# Side-chain swaps in a minibinder against ribosome-associated inhibitor A

The target is ribosome-associated inhibitor A from *Vibrio*.

Target sequence: MKVNITGKNINITSAIRTHIESKFKKLEKWQVDIISCQACFSEEPNKQMKFEAVITVPKGKLVASAVHEDLYAAVNEVEQKLERQLNKLRHKPEARRAEKLEPEEIEAE

Starting binder sequence: SRIARLRRRHRRIKRRIKRIASILIARVRRRYGEGEEGKRRILKIEDAKLALSFAASDALEELVAAQ

In silico complex, binder last:
Amino acid sequence: MKVNITGKNINITSAIRTHIESKFKKLEKWQVDIISCQACFSEEPNKQMKFEAVITVPKGKLVASAVHEDLYAAVNEVEQKLERQLNKLRHKPEARRAEKLEPEEIEAE
Amino acid sequence: SRIARLRRRHRRIKRRIKRIASILIARVRRRYGEGEEGKRRILKIEDAKLALSFAASDALEELVAAQ
């Protein structure tokens, strides 16, 4: 899966790009058509790094972010957050084209 | 505990990767100096270090999930 990756004051090397694309490939296993995926690393205080990703699906956009000292952990957490959001979209495929699904607020019922 | 042993092994592997990369970088600097070839080789070593660290962390995740 192609991920458009940018870094604020961070060099996005081949290893970083390959890792993100490999982790995000898990998102393809859901029954939701992913139109595009954009991600950004940025610096935070105290050696922390913020990783943020936005995936575009037919019904809108799913957003997740995480802050960690470890790049691996930040990417992993974002991928897992996006998986949970995708799973909720798949949870009600027949009710109505998921236009009733409100990201994250479904858990608030 | 099995998970604790796996995490200790993972930390050891990551330290070894860092040490090997340091040794290789020092060797490149001695042989090629500050020139463009030396810089290019060091960048490749740094990127390989990161790739190996990611692979080790992936392996840990798979082993922990199998517990």
């Amino acid at each position: 899966m192609k991920v458009n990756i940018t870094g604020k004051n961070i060099n996005i090397t081949s290893a970083i790009r390959t890792h993100i694309e490999s982790k995000f490939k898990k998102l393809e296993k859901w029954q939701v058509d992913i139109i595009s995926c954009q991600a950004c690393f940025s610096e935070e205080p105290n050696k922390q790094m913020k990783f943020e990703a936005v995936i575009t699906v037919p019904k809108g956009k799913l957003v997740a972010s995480a802050v960690h000292e470890d790049l691996y952990a930040a990417v992993n957490e974002v991928e897992q957050k996006l998986e949970r959001q995708l799973n909720k979209l798949r949870h009600k495929p027949e009710a109505r084209r998921a236009e009733k699904l409100e990201p994250e607020e479904i858990e608030a019922e | 505990s099995r998970i604790a042993r796996l995490r200790r092994r993972h930390r050891r592997i990551k330290r070894r990767i860092k040490r090997i990369a340091s040794i290789l970088i020092a060797r490149v600097r001695r042989r090629y100096g500050e020139g463009e070839e030396g810089k290019r080789r060091i960048l490749k070593i740094e990127d390989a270090k990161l790739a190996l660290s990611f692979a080790a962390s992936d392996a840990l995740e798979e082993l922990v999930a199998a517990q």

Every structure and binding outcome here is predicted by computation, and none is measured.

## Step 1: Asp47→Leu + Glu61→Asp

Both swaps fall in the binder's second helix. Asp47 hydrogen-bonds to target Thr13 and the Ala15 backbone, while binder Glu61 forms a salt bridge with target Lys23 and hydrogen-bonds to Tyr72 and Asn76.

The binder with both swaps is predicted to fall far short of the starting design, which remains the running best. No reliable bound arrangement emerges. Leucine's side chain cannot hydrogen-bond and aspartate has less reach than glutamate, so either swap could be responsible.

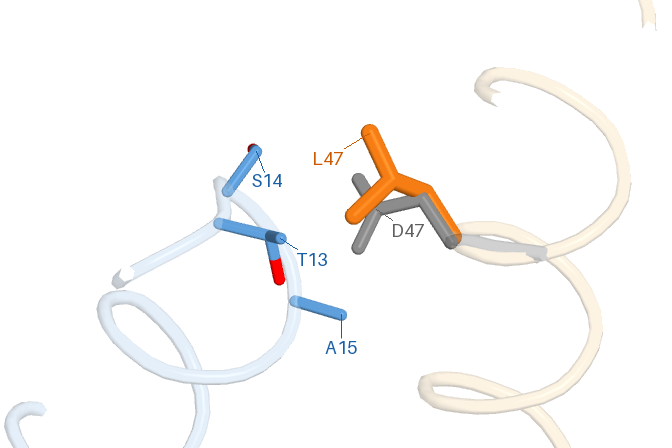
Asp47→Leu laid onto the earlier pose near target Thr13, Ser14 and Ala15, with the old side chain gray, the new one orange and target residues blue. Here and below, any dashes link polar atoms that lie close in one sampled model; a bond that most other predictions lack is treated as absent in the text.

## Step 2: Leu43→Glu

Binder Leu43, in the second helix, makes no lasting contact with the target. Upon this swap, the complex is predicted to form more readily, and the variant becomes the running best. Glu43 has no steady partner on the target either, so the contacts do not explain the gain.

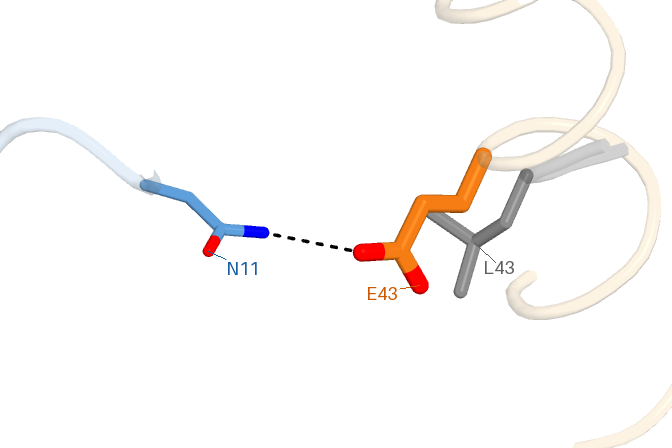
Leu43→Glu, shown with target Asn11.

## Step 3: Glu46→Val + Leu50→Trp

In the binder's second helix, Glu46 has no regular target contact and Leu50 rests against target Ile16. With these swaps made, predicted binding improves, and both are carried forward.

Trp50 lies against target Ile16 and Leu71, while binder Val46 only grazes target Thr13. Binder Asp47 also gains a hydrogen bond to the target's Ser14 backbone. The broad indole ring plausibly covers the hydrophobic patch better than leucine does, though the two swaps' contributions cannot be separated.

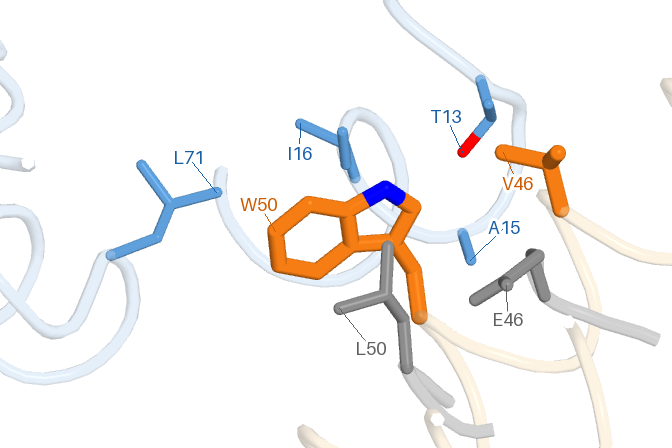
Glu46→Val + Leu50→Trp beside target Thr13, Ala15, Ile16 and Leu71.

## Step 4: Trp50→Glu + Ala51→Glu

Binder Trp50 covers target Ile16 and Leu71, and its neighbour Ala51 brushes target Ala15. Per the model, the pair probably impairs recognition of the target severely, so neither swap is kept.

The variant cannot be placed on the target with confidence. Burying carboxylates against nonpolar side chains would cost them their water without supplying a compensating partner, a likely problem at either position.

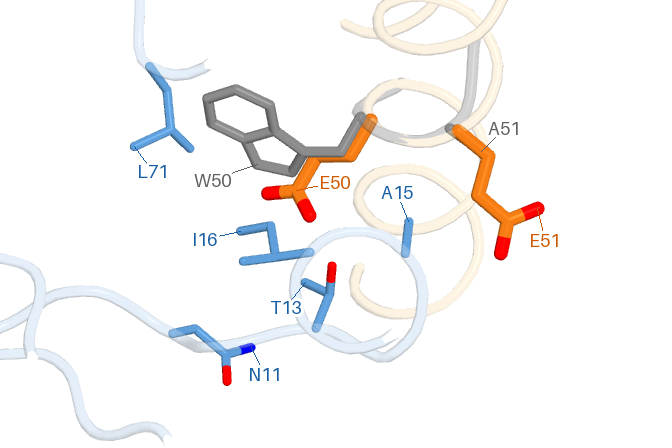
Trp50→Glu + Ala51→Glu overlaid on the earlier pose, near target Ala15, Ile16 and Leu71.

## Step 5: Asp47→Leu + Trp50→Leu

Binder Asp47 hydrogen-bonds to target Thr13 and the backbone of Ser14 and Ala15, while binder Trp50 meets target Ile16 and Leu71. The binder with two leucines is predicted to underperform the running best by a wide margin and is dropped.

Its position on the target is uncertain. The starting design docks with leucine at position 50, so suspicion falls more on the loss of Asp47's hydrogen bonds, although this step does not isolate it.

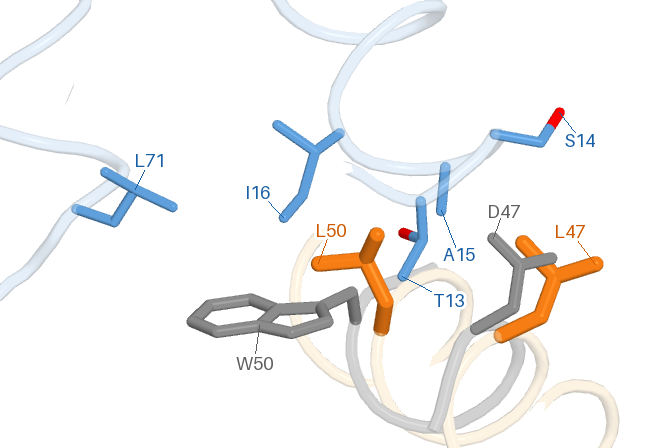
Asp47→Leu + Trp50→Leu overlaid on the earlier pose, with target Thr13, Ser14, Ala15, Ile16 and Leu71.

## Step 6: Trp50→Gln

This swap changes only the binder residue that sits against target Ile16 and Leu71. Upon the change, the complex is predicted to form far less readily, and Trp50 stays.

Gln50 merely skims target Thr13, Ala15 and Ile16. Binder Asp47 loses its hydrogen bond to target Thr13, although binder Ser57 gains a backbone hydrogen bond to target Tyr72. A smaller, polar side chain apparently cannot replace the ring's hydrophobic packing, which may also steady Asp47 one turn away.

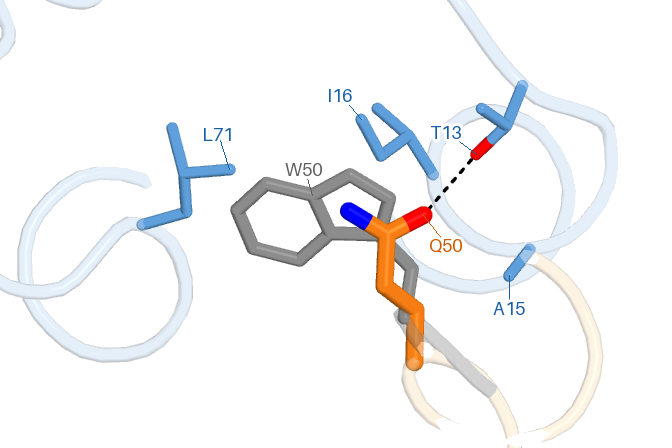
Trp50→Gln beside target Thr13, Ala15, Ile16 and Leu71.

## Step 7: Asp58→Trp

Binder Asp58, further along the second helix, forms a salt bridge with target Lys23 and both hydrogen-bonds to and leans on target Tyr72. If this swap were made, binding would be expected to suffer greatly, so the running best stands.

No dependable complex is modelled. Tryptophan removes the negative charge and adds considerable bulk, either of which could disrupt this polar site.

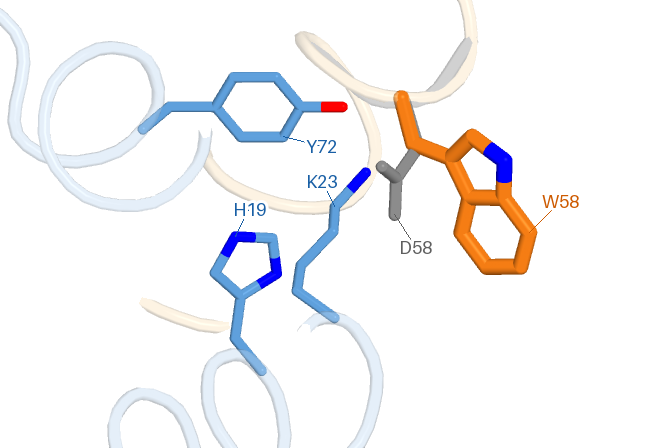
Asp58→Trp superimposed on the earlier pose, with target His19, Lys23 and Tyr72.

## Step 8: Glu61→Leu

Binder Glu61 pairs with target Lys23, hydrogen-bonds to Tyr72 and Asn76, and lies against that tyrosine. Per the model, the swap probably impairs recognition, and it is not kept.

Leu61 preserves the packing against target Tyr72 but loses the salt bridge and hydrogen bonds. This suggests that the carboxylate contributes something nonpolar contact cannot replace.

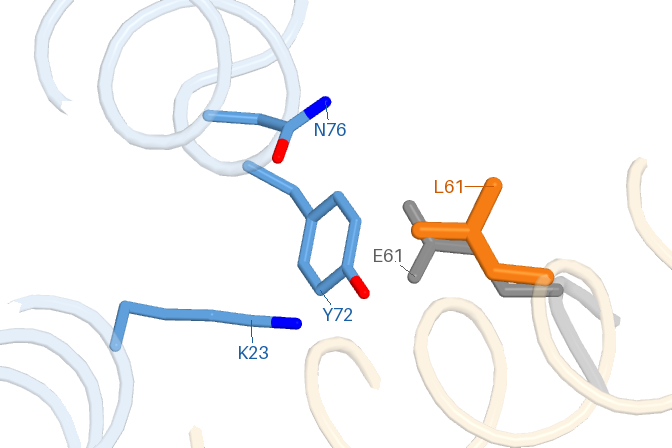
Glu61→Leu beside target Lys23, Tyr72 and Asn76.

## Step 9: Ala56→Val + Leu60→Phe

Neither Ala56 nor Leu60, in the binder's second helix, touches the target consistently. The binder with these swaps is predicted to outbind the running best and takes its place.

Val56 and Phe60 also lack steady target contacts, leaving the gain unexplained by the interface. One or both may improve packing within the binder, but that is conjecture.

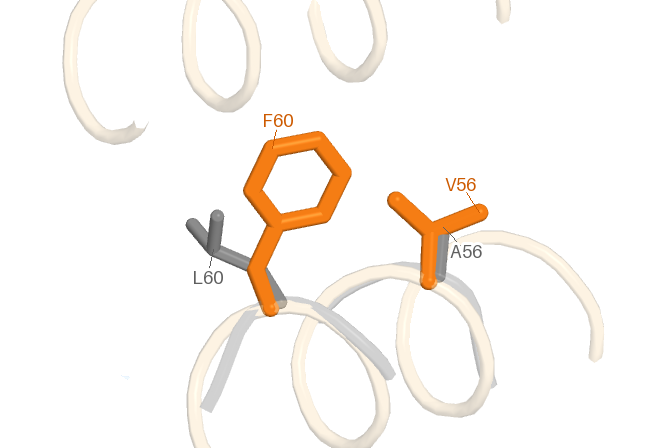
Ala56→Val + Leu60→Phe, with no target residue near enough to draw.

## Step 10: Ser57→Tyr + Glu61→Phe

Binder Ser57 sits against target Tyr72, and binder Glu61 engages target Lys23, Tyr72 and Asn76. Upon these swaps, the modelled complex forms much less readily, and both are discarded.

The prediction settles on no trustworthy placement. Phenylalanine forfeits the same polar bonds that leucine does in step 8, and two added rings may crowd target Tyr72. Each swap's share is unknown.

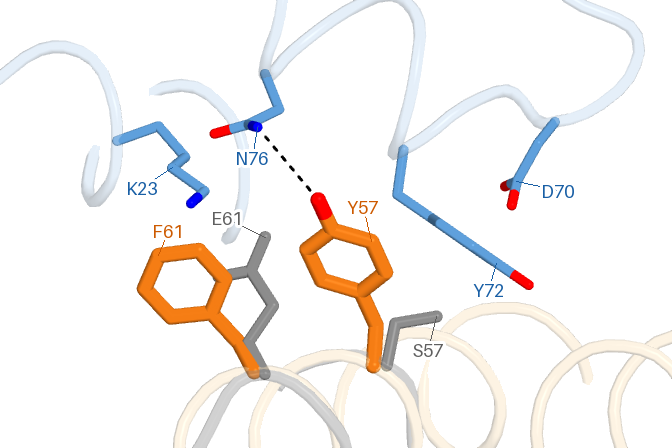
Ser57→Tyr + Glu61→Phe overlaid on the earlier pose, with target Lys23, Asp70, Tyr72 and Asn76.

## Step 11: Lys18→Glu

Lys18, in the binder's first helix, makes only glancing contact with target Glu69. If this swap were made, binding would be expected to stay about the same, and the running best keeps its lysine.

Glu18 has no persistent target contact. Since reversing the charge changes so little, the original contact probably contributes little.

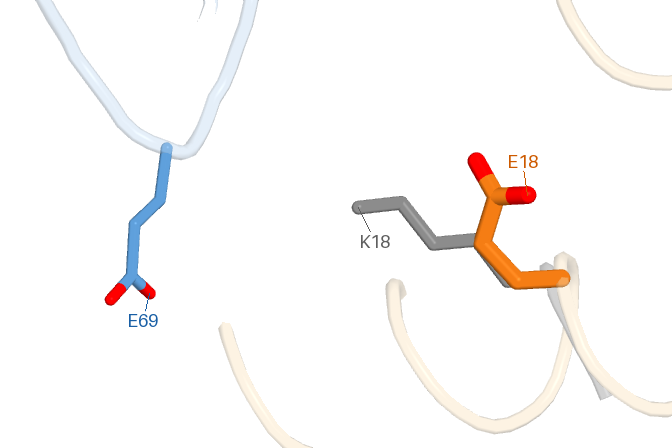
Lys18→Glu, shown with target Glu69.

## Step 12: Ala51→Met + Asp58→Ser

Binder Ala51 lightly touches target Ala15, and binder Asp58 bonds with target Lys23 and Tyr72. Per the model, these swaps probably weaken recognition sharply, and neither is carried forward.

Met51 still only brushes target Ala15. Binder Ser58 scarcely reaches target Tyr72, and the salt bridge and hydrogen bonds are gone. Their loss is a likely cause, in line with step 7, though a cost from methionine cannot be excluded.

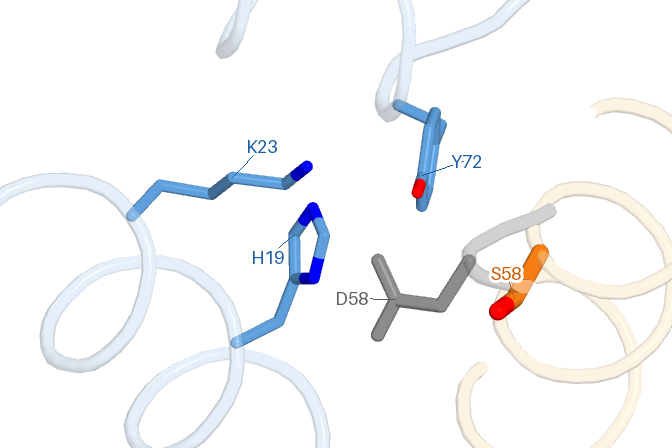
Asp58→Ser beside target His19, Lys23 and Tyr72.

## Step 13: Asp58→Leu

Binder Asp58, the partner of target Lys23 and Tyr72, is exchanged for a nonpolar residue of similar shape. The resulting binder is predicted to trail far behind the running best and is set aside.

No convincing docked structure appears. Leucine is much smaller than tryptophan, so the missing carboxylate explains the results at this position better than bulk alone.

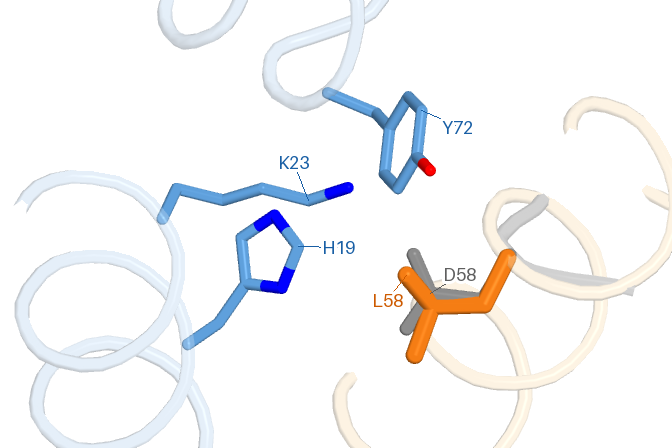
Asp58→Leu laid onto the earlier pose, near target His19, Lys23 and Tyr72.

## Step 14: Asp47→Leu + Asp58→Tyr

Binder Asp47 holds target Thr13, Ser14 and Ala15, while binder Asp58 holds target Lys23 and Tyr72. Upon the double swap, the complex is predicted to form far less readily, so both aspartates remain.

The binding geometry is unresolved. Removing carboxylates toward both ends of the interface probably leaves the helix poorly anchored, though the change at position 58 might be enough alone.

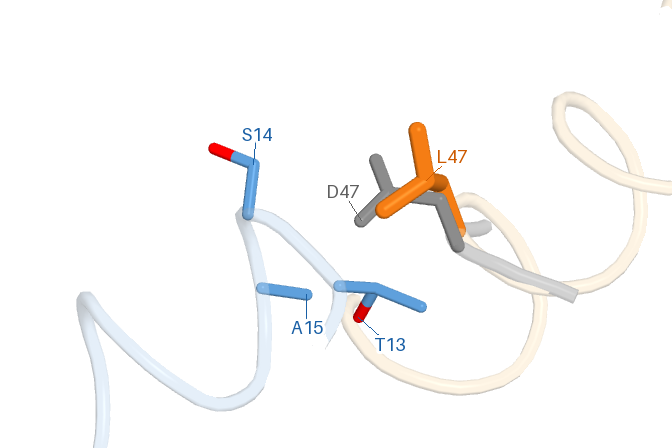
Asp47→Leu superimposed on the earlier pose, with target Thr13, Ser14 and Ala15.

## Step 15: Asp58→Val

Here valine replaces the binder aspartate that links target Lys23 and Tyr72. If this swap were made, predicted binding would be heavily compromised, and the running best is unchanged.

The model finds no reliable fit. Valine's branching is unfavorable in helices, but the simplest inference covers every replacement tried here: none supplies a negative charge for target Lys23.

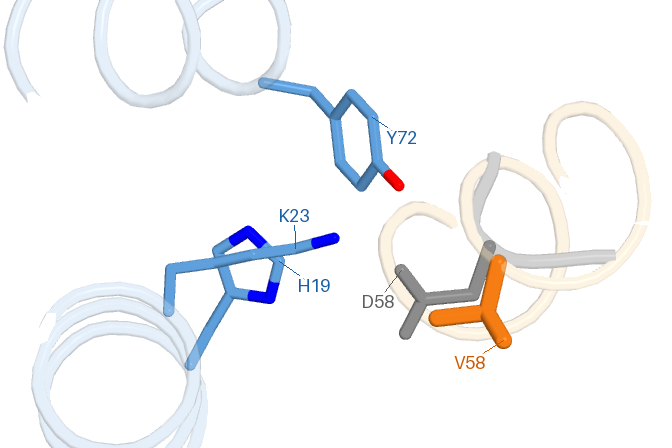
Asp58→Val overlaid on the earlier pose, with target His19, Lys23 and Tyr72.

## Step 16: Asp47→Ile + Phe54→Leu

Binder Asp47 hydrogen-bonds to the target's Thr13 to Ala15 segment, and binder Phe54 nestles among target Ala15, Ile16, His19 and Tyr72. Per the model, the pair probably damages recognition greatly, and it is not adopted.

The bound structure is too uncertain to read contacts from. Isoleucine cannot reproduce aspartate's hydrogen bonds, and leucine may underfill the ring's space. Either or both could account for the loss.

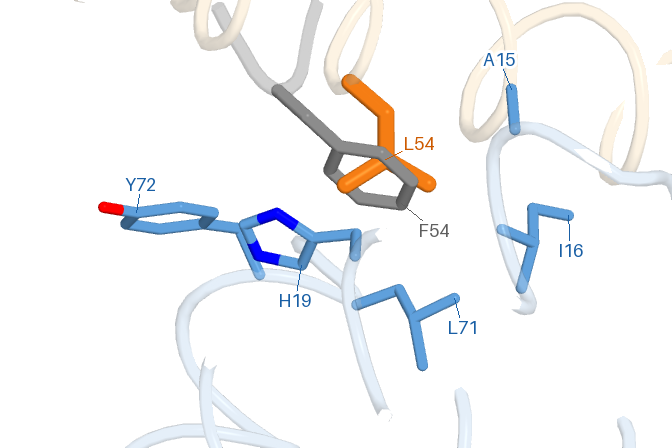
Phe54→Leu laid onto the earlier pose, among target Ala15, Ile16, His19, Leu71 and Tyr72.

## The best design and what the target favors

The best design comes from step 9 and carries Leu43→Glu + Glu46→Val + Leu50→Trp + Ala56→Val + Leu60→Phe. It is predicted to bind far better than the start, with a confidently modelled interface.

Final binder sequence: SRIARLRRRHRRIKRRIKRIASILIARVRRRYGEGEEGKRRIEKIVDAKWALSFAVSDAFEELVAAQ

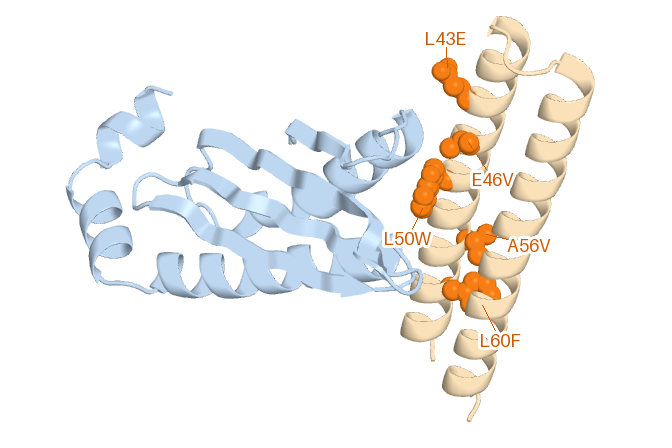
The whole final complex, with the target pale blue, the binder pale orange and side chains that differ from the start as orange spheres.

The predictions favor a binder helix with an aromatic centre flanked by acidic side chains. In the centre, Trp50 covers target Ile16 and Leu71, and binder Phe54 fits among target Ala15, Ile16, His19 and Tyr72. At one end, binder Asp47 hydrogen-bonds to target Thr13 and the backbone where a target helix begins, a natural site for a carboxylate. Support for Asp47 and Phe54 is less direct, because they change only in paired swaps.

At the other end, the predictions favor binder Asp58 and Glu61 facing target Lys23 and Tyr72, with the glutamate also reaching target Asn76. Position 58 appears the less forgiving. The binder's small Ser57 lies against target Tyr72, and its Lys14 forms a salt bridge with target Asp70 whose value is untested.

The predictions disfavor polar or charged replacements for Trp50 and uncharged replacements for the three acidic anchors. With those residues preserved, swaps outside the contact surface, as at position 43 or at 56 and 60 together, can add to predicted binding.